Substitutions in a nanobody directed at a prohead protease

The target was a prohead protease from unclassified Eubacteriales, possibly a single domain of it: MNIKQIVNDTLSNDEQLTNLIGQNKIWFIKAPATENPFITFFIYDEYGKLYTDDIEEKTEYKVQVDIWSETDYTEIEERVVEVMENNNFTRASAQDFYEDDSNIYHKVLRYNYIKERGR

The starting binder was a nanobody, numbered, like the target, sequentially along its chain: QVQLQQSGGGLVQAGGSLRLSCAASGRTDGVYTMGWFRQAPGKEREFVGGIISGVNITTYADSVRGRFTISRDDAKATVYLQMNSLKPEDTAVYYCATLFMPLLPKRAEDYDIWGQGTQVTVSS

Co-folded model of the target and the binder:
């Protein structure tokens, strides 16, 4: 299973999260025309983490999860954090932005994920 | 590698309109944000506006809000800056720039790749 599918499944399979934001609200990079709140994600870096022998290696992925909402996103954020941490994502940073002309909050959550080869 | 090719610009009378284009080429599947900046003679580059690709979220500097509009044509990998009600103080070299993050920073140093620049001159 590739990292895109792992992130998508981690977020989309959580019933509490999908109850908060609705169905079909989690998108890789590009969201179609959809009502907020919604979530996008992307992988902004990947590199070899560990080489043992010349056969097995681990890859580290850097993942960004974006929450887009015109209103208070506190519950959504808290649930995303819990879901990601419970599925072996390690938090790297978090930042808040507000886009004045679109009247939308943008929460940026960044995670590290180590994937073993062939998994 | 991504390259940005700008077009449009020129001389226009105050009150007029121009449309600038910024076309991305190369490996564009990681282009997340396109920003527009301008630089008047003797001044630093200033943020004009930008768009976060994929979510179609825009923002504008106060000095151009309501007069300039940013749009995107995904099929052409091109972002446009429609400039209406132009004033002599809009005279500058206009630059597009991209950032491979879905963020809209207003500082020029936060952008990775830049277009070549396009002169816009607004006469009174």
């Amino acid at each position: 299973m590739n990292i895109k599918q792992i992130v998508n499944d981690t977020l989309s399979n959580d019933e509490q999260l999908t109850n908060l934001i609705g169905q079909n609200k989690i998108w890789f990079i590009k969201a179609p025309a959809t009502e907020n709140p919604f979530i996008t994600f992307f992988i902004y870096d990947e590199y070899g983490k560990l080489y043992t022998d010349d056969i097995e290696e681990k890859t580290e992925y850097k993942v960004q999860v974006d929450i887009w909402s015109e209103t208070d996103y506190t519950e959504i954020e808290e649930r995303v954090v819990e879901v990601m941490e419970n599925n072996n994502f390690t938090r790297a940073s978090a930042q808040d932005f507000y886009e004045d002309d679109s009247n939308i909050y943008h929460k940026v959550l960044r995670y590290n994920y180590i994937k073993e080869r062939g998994r | 590698q991504v390259q940005l090719q700008q077009s449009g610009g020129g001389l226009v009378q105050a009150g007029g309109s121009l449309r600038l284009s910024c076309a991305a080429s190369g490996r564009t599947d990681g282009v997340y944000t396109m920003g527009w900046f301008r630089q008047a003679p003797g001044k630093e580059r200033e943020f004009v506006g930008g768009i976060i690709s994929g979510v179609n979220i825009t923002t504008y500097a106060d000095s151009v809000r309501g007069r300039f509009t940013i749009s995107r044509d995904d099929a052409k990998a091109t972002v446009y800056l429609q400039m209406n009600s132009l004033k002599p103080e809009d005279t500058a070299v206009y630059y597009c720039a991209t950032l491979f993050m879905p963020l809209l920073p207003k500082r020029a140093e936060d952008y990775d790749i830049w277009g070549q620049g396009t002169q816009v001159t607004v006469s009174s």

All structures and binding effects described here were predicted by computation, and none was measured.

The first round made three substitutions in the binder: G54→S and T59→S in CDR2, and L103→Y in CDR3. G54 had formed a backbone hydrogen bond with target A31, T59 had hydrogen-bonded to target D101, and L103 had rested against target F97. Predicted affinity was higher than that of the starting design, and the variant became the template, the design on which further changes were made. S54 lost the A31 bond but touched target I29 and K30, S59 bonded to target E99, and Y103 stayed on F97. Elsewhere, binder M101 reached target Y44 and binder K106 formed a salt bridge with E99, although binder D62 came near the like charge of target D100. An aromatic ring may suit F97, but the gain could not be assigned to any one substitution.

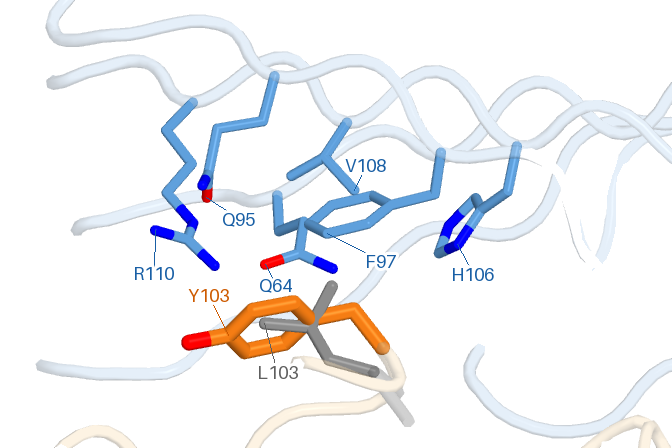
L103→Y beside target F97, V108 and R110, with the old side chain gray, the new one orange and the target's residues blue. Only one of the repeated predictions is pictured each time, with dashes for its possible hydrogen bonds; the text goes by what most predictions agree on, which may be fewer bonds.

The second round tested T58→W in CDR2, where threonine had hydrogen-bonded through its backbone to target S102. The substitution likely made the nanobody a tighter binder than the template, and it was carried forward. Tryptophan kept that bond, which needs no particular side chain. Binder S54 recovered the backbone bond to target A31, and binder S59 settled against target E99. The benefit may therefore have been indirect, through better seating of the CDR2 loop.

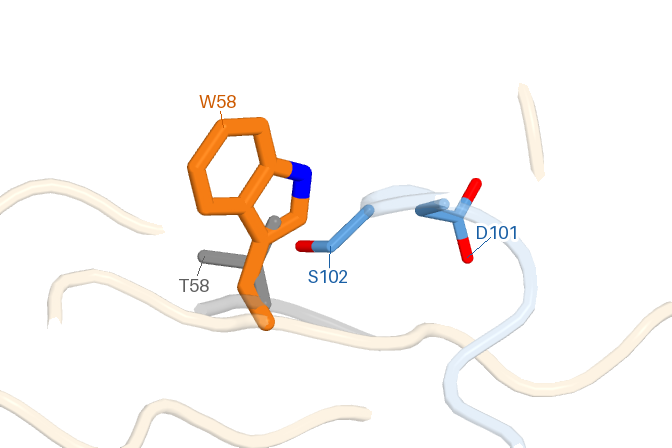
T58→W with target D101 and S102.

The third round combined V55→R, S59→D and Y103→L. V55 had lain against target W68, S59 had touched and hydrogen-bonded to target E99, and Y103 had contacted target F97 and R110. Predicted affinity declined sharply, and the template was retained. The variant could not be placed reliably on the target, so its contacts were unknown. Plausible liabilities included a long charged chain at a hydrophobic contact, an aspartate facing a glutamate, and the loss of an aromatic ring, but their effects could not be separated.

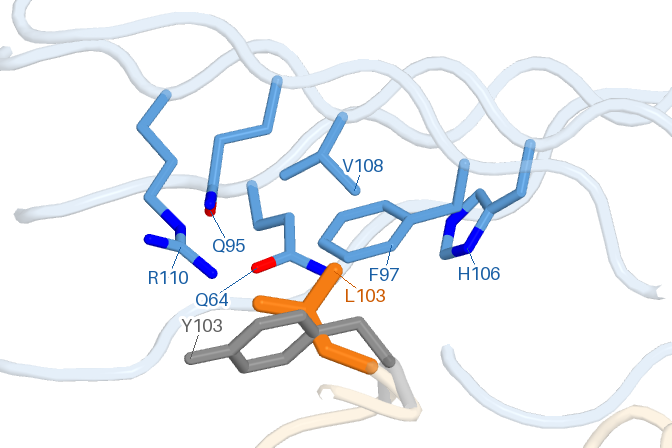
Y103→L, with the variant laid onto the earlier design's pose, near target F97, V108 and R110.

The fourth round made the single substitution S54→G. Serine had touched target I29 and K30 while its backbone bonded to target A31. With glycine restored, the modelled interaction was severely undermined, and serine stayed. The backbone bond survived, but the I29 and K30 contacts disappeared, and binder S59 no longer lay against target E99. Glycine has no side chain and allows more backbone motion, so serine probably both filled a small space and steadied the loop.

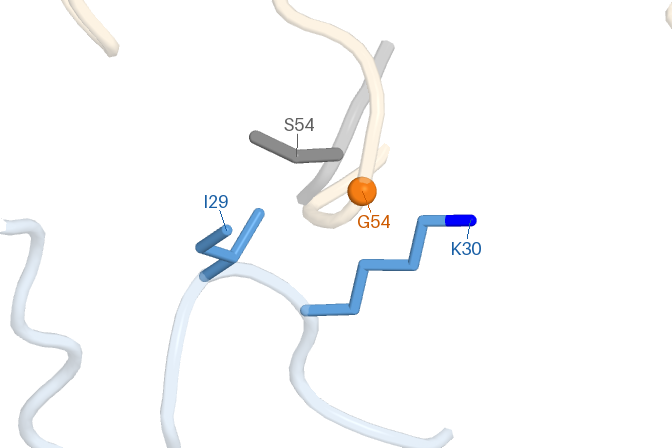
S54→G beside target I29 and K30.

The fifth round paired S59→N with F100→M in CDR3. S59 had bonded to and touched target E99, whereas F100 had only grazed target F42. The variant was predicted to bind more tightly and became the template. N59 kept the E99 interactions, touched target D100 and added a hydrogen bond to that residue's backbone. M100 remained as marginal as its predecessor. A neutral amide reaches farther than a serine hydroxyl and can donate hydrogen bonds to an acidic loop without repulsion. That made N59 the likelier contributor, although it was not tested alone.

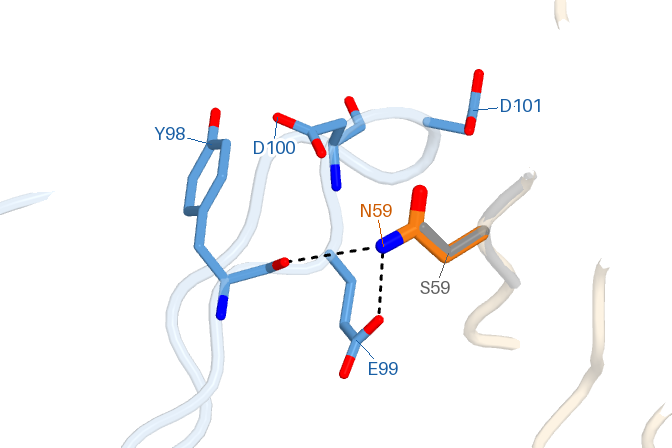
S59→N alongside target Y98, E99, D100 and D101.

The sixth round examined Y32→D in CDR1, where tyrosine had leaned on target I29 and F42. Predicted affinity was lower than the template's, and the substitution was dropped. Aspartate made no persistent contact with the target. A short, charged side chain was presumably a poor replacement for a ring spanning two hydrophobic residues.

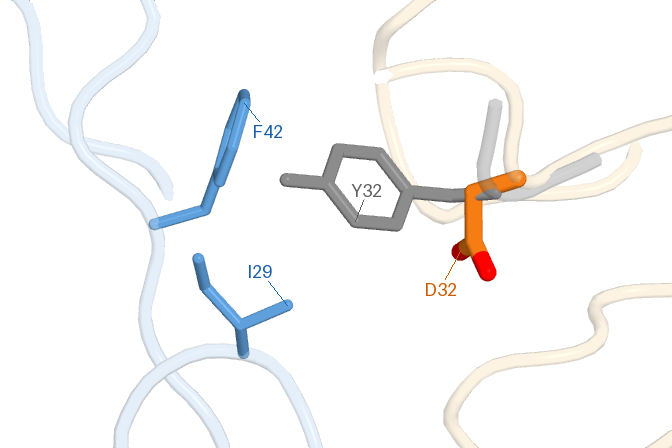
Y32→D with target I29 and F42.

The seventh round introduced P102→L and L104→R in CDR3. P102 had rested on target F42 and bonded through its backbone to target Q64, while L104 had touched target E99. The pair likely made a much looser binder, and neither was kept. L102 preserved proline's contacts and reached target D66, but R104 lay against target F97 instead of pairing with E99. Binder Y32 lost target I29 and F42, which binder V31 now touched. Binder V55 gained target F38, and binder W58 lost a contact it had by then made with target D101. These scattered changes suggested a shifted fit, perhaps because proline no longer constrained the loop or because arginine needed different space.

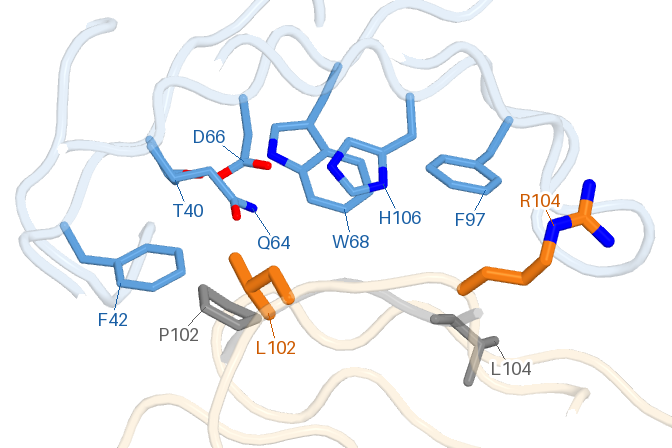
P102→L and L104→R with target F42, Q64, D66 and F97.

The eighth round tested R107→S, at a CDR3 position with no lasting target contact. Predicted affinity held steady, and the template kept its arginine. Serine made no lasting contact either, suggesting that this side chain mattered little to recognition.

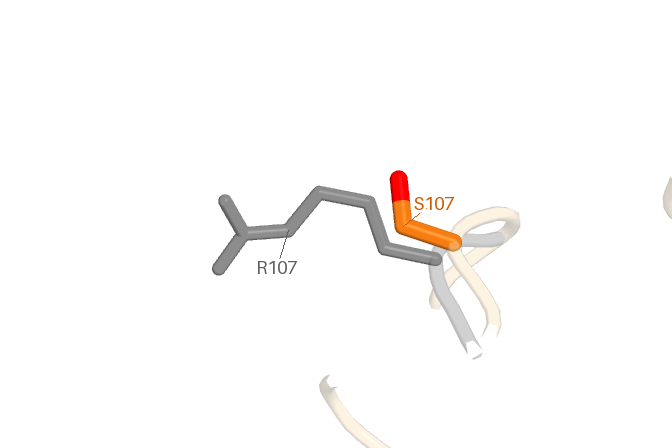
R107→S, with no target residue close enough to be drawn.

The ninth round tried S54→D, replacing the serine that touched target I29 and K30 and bonded to target A31. The modelled interaction was greatly weakened, and the template stood. Aspartate still touched I29 and K30, and binder M101 gained a contact with target Q64, but the backbone bond to A31 was lost. No salt bridge with K30 appeared. The larger, charged group probably disturbed the close backbone approach without offering compensation.

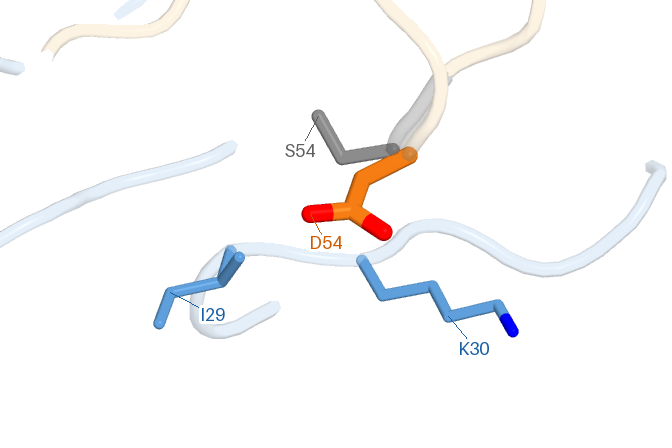
S54→D next to target I29 and K30.

The tenth round made L99→P in CDR3, where leucine had no steady contact with the target. The variant was predicted to bind more tightly and was adopted as the template. Proline also stayed clear of the target, but binder M101 gained a contact with target F42, and binder Y103 gained one with target V108. Because proline restricts backbone rotation, it may have held CDR3 in a shape that presented those side chains better.

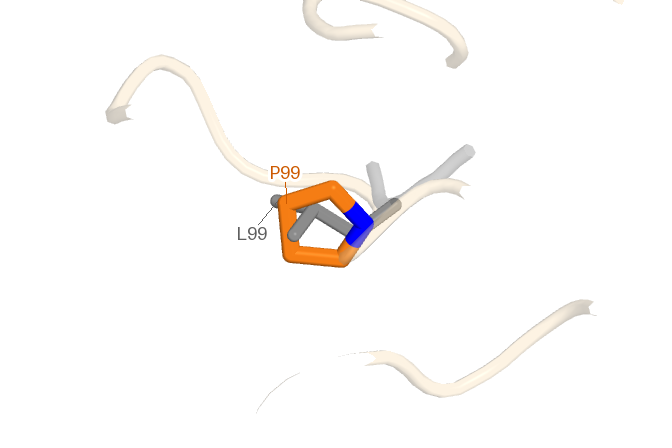
L99→P, with no target residue near enough to be shown.

The eleventh round combined Y32→V with I57→L in CDR2. Y32 had covered target I29 and F42, and I57 had nestled among target W68, E99, S102 and I104. Predicted affinity was far lower, and both substitutions were discarded. V32 only brushed I29, and L57 lost E99. Binder M101 exchanged target F42 for Q64, binder Y103 lost target V108, and binder R65 lost its salt bridge to target D100, while binder V55 gained target F38. Valine was probably too short to replace the ring, in keeping with the aspartate result, although the altered branching at position 57 may also have contributed.

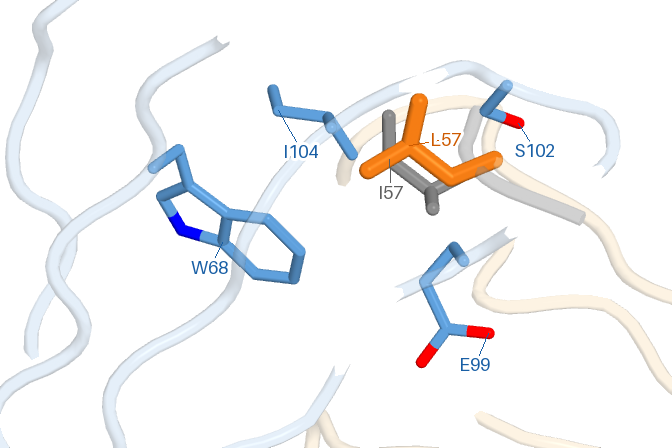
I57→L among target W68, E99, S102 and I104.

The twelfth round tested S54→L, again replacing the serine set against target I29, K30 and A31. It likely made the nanobody a looser binder and was not retained. Leucine touched I29 and K30 but, like aspartate, lost the backbone bond to A31. Of the residues tried here, only serine proved able to supply both the side-chain contacts and that bond, probably because of its small size.

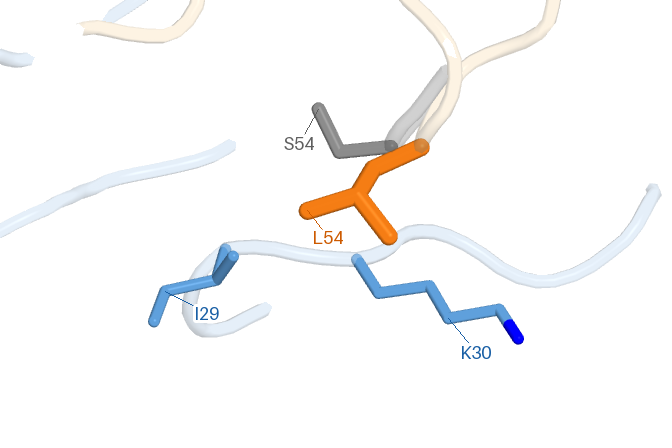
S54→L beside target I29 and K30.

The thirteenth round brought together Y32→E, M101→Y and P102→L. Y32 had contacted target I29 and F42, M101 had spanned target F42, Y44 and R110, and P102 had touched F42 and bonded to target Q64. Predicted affinity fell steeply, leaving the template unchanged. E32 kept only I29, Y101 kept only Y44, and L102 moved to I29 while retaining the Q64 bond. Binder V55 gained target F38, and binder N59 lost its bond to the backbone of target D100. All the substituted positions had let go of F42, a plausible reason for the loss, though no single substitution could be blamed.

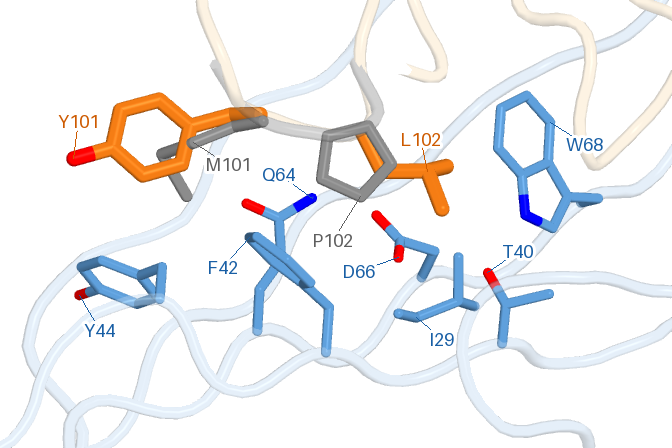
P102→L and M101→Y with target I29, F42, Y44 and Q64.

The fourteenth round made I52→R and V55→I in CDR2, together with L104→M. I52 and V55 had both rested on target W68, and L104 on target E99. The modelled interaction was badly undermined, and the variant was set aside. No dependable binding arrangement emerged, so contacts could not explain the result. Arginine at a hydrophobic contact was the most drastic chemical change, but the two milder substitutions could not be cleared.

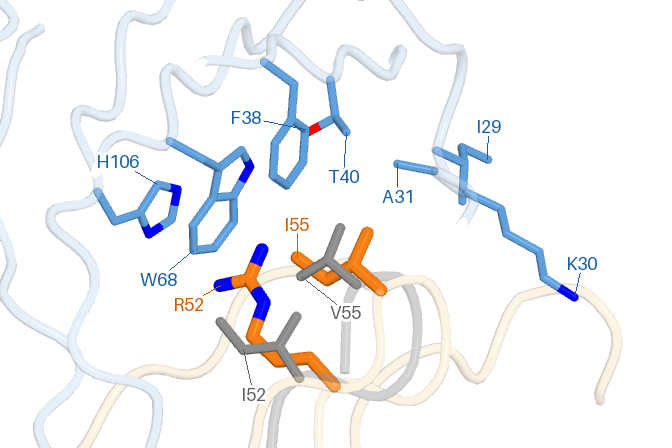
V55→I and I52→R near target F38 and W68.

The fifteenth round paired I52→N with P102→R. I52 had lain against target W68, and P102 had touched target F42 and bonded to target Q64. The variant was predicted to bind far more loosely, and the template was kept. Its position on the target was again uncertain. Both substitutions put polar groups where compact nonpolar side chains had met aromatic rings, and either could have spoiled the fit.

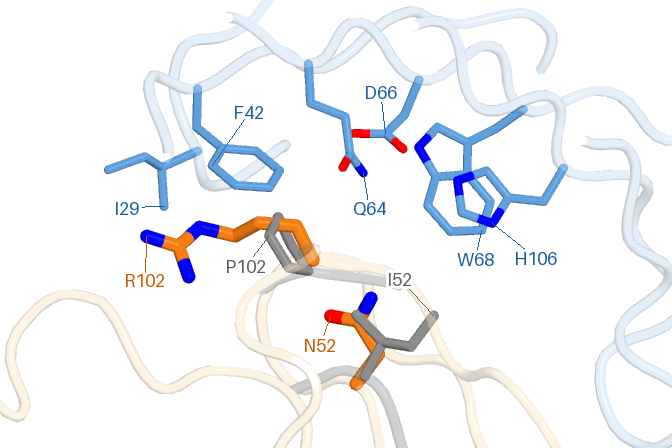
P102→R and I52→N near target F42, Q64 and W68.

The best design overall was the template from the tenth round, carrying G54→S, T58→W, T59→N, L99→P, F100→M and L103→Y. Its interface was modelled with confidence, and it was predicted to bind far better than the starting nanobody.

Its sequence was: QVQLQQSGGGLVQAGGSLRLSCAASGRTDGVYTMGWFRQAPGKEREFVGGIISSVNIWNYADSVRGRFTISRDDAKATVYLQMNSLKPEDTAVYYCATPMMPYLPKRAEDYDIWGQGTQVTVSS

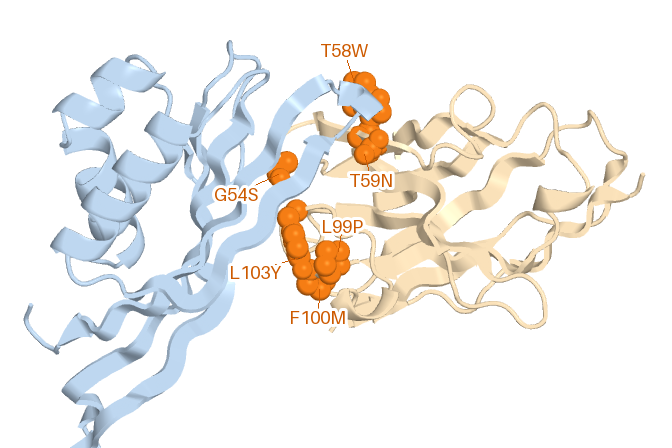
The whole final complex, with the target pale blue, the binder pale orange and the side chains that differ from the start as orange spheres.

On this target, the predictions favored nonpolar and aromatic side chains over the exposed strands. Binder I52, V55 and I57 covered target W68, binder Y32, M101 and P102 gathered around target F42, and binder Y103 lay across target F97, V108 and R110. The acidic stretch from target E99 to D101 was met by hydrogen-bonding and basic partners: the amide of binder N59, the backbone of Y60, and the charges of R65 and K106. Binder position 54 called for a small serine that preserved the backbone bond to target A31. Tryptophan at binder position 58 and proline at 99 were also favored, possibly for shaping their loops.

The predictions argued against glycine or larger side chains at binder position 54, and against giving up the ring at 32. They also cautioned against replacing P102 or putting charged or polar groups on the hydrophobic contacts at 52 and 55, although that evidence came only from combined substitutions.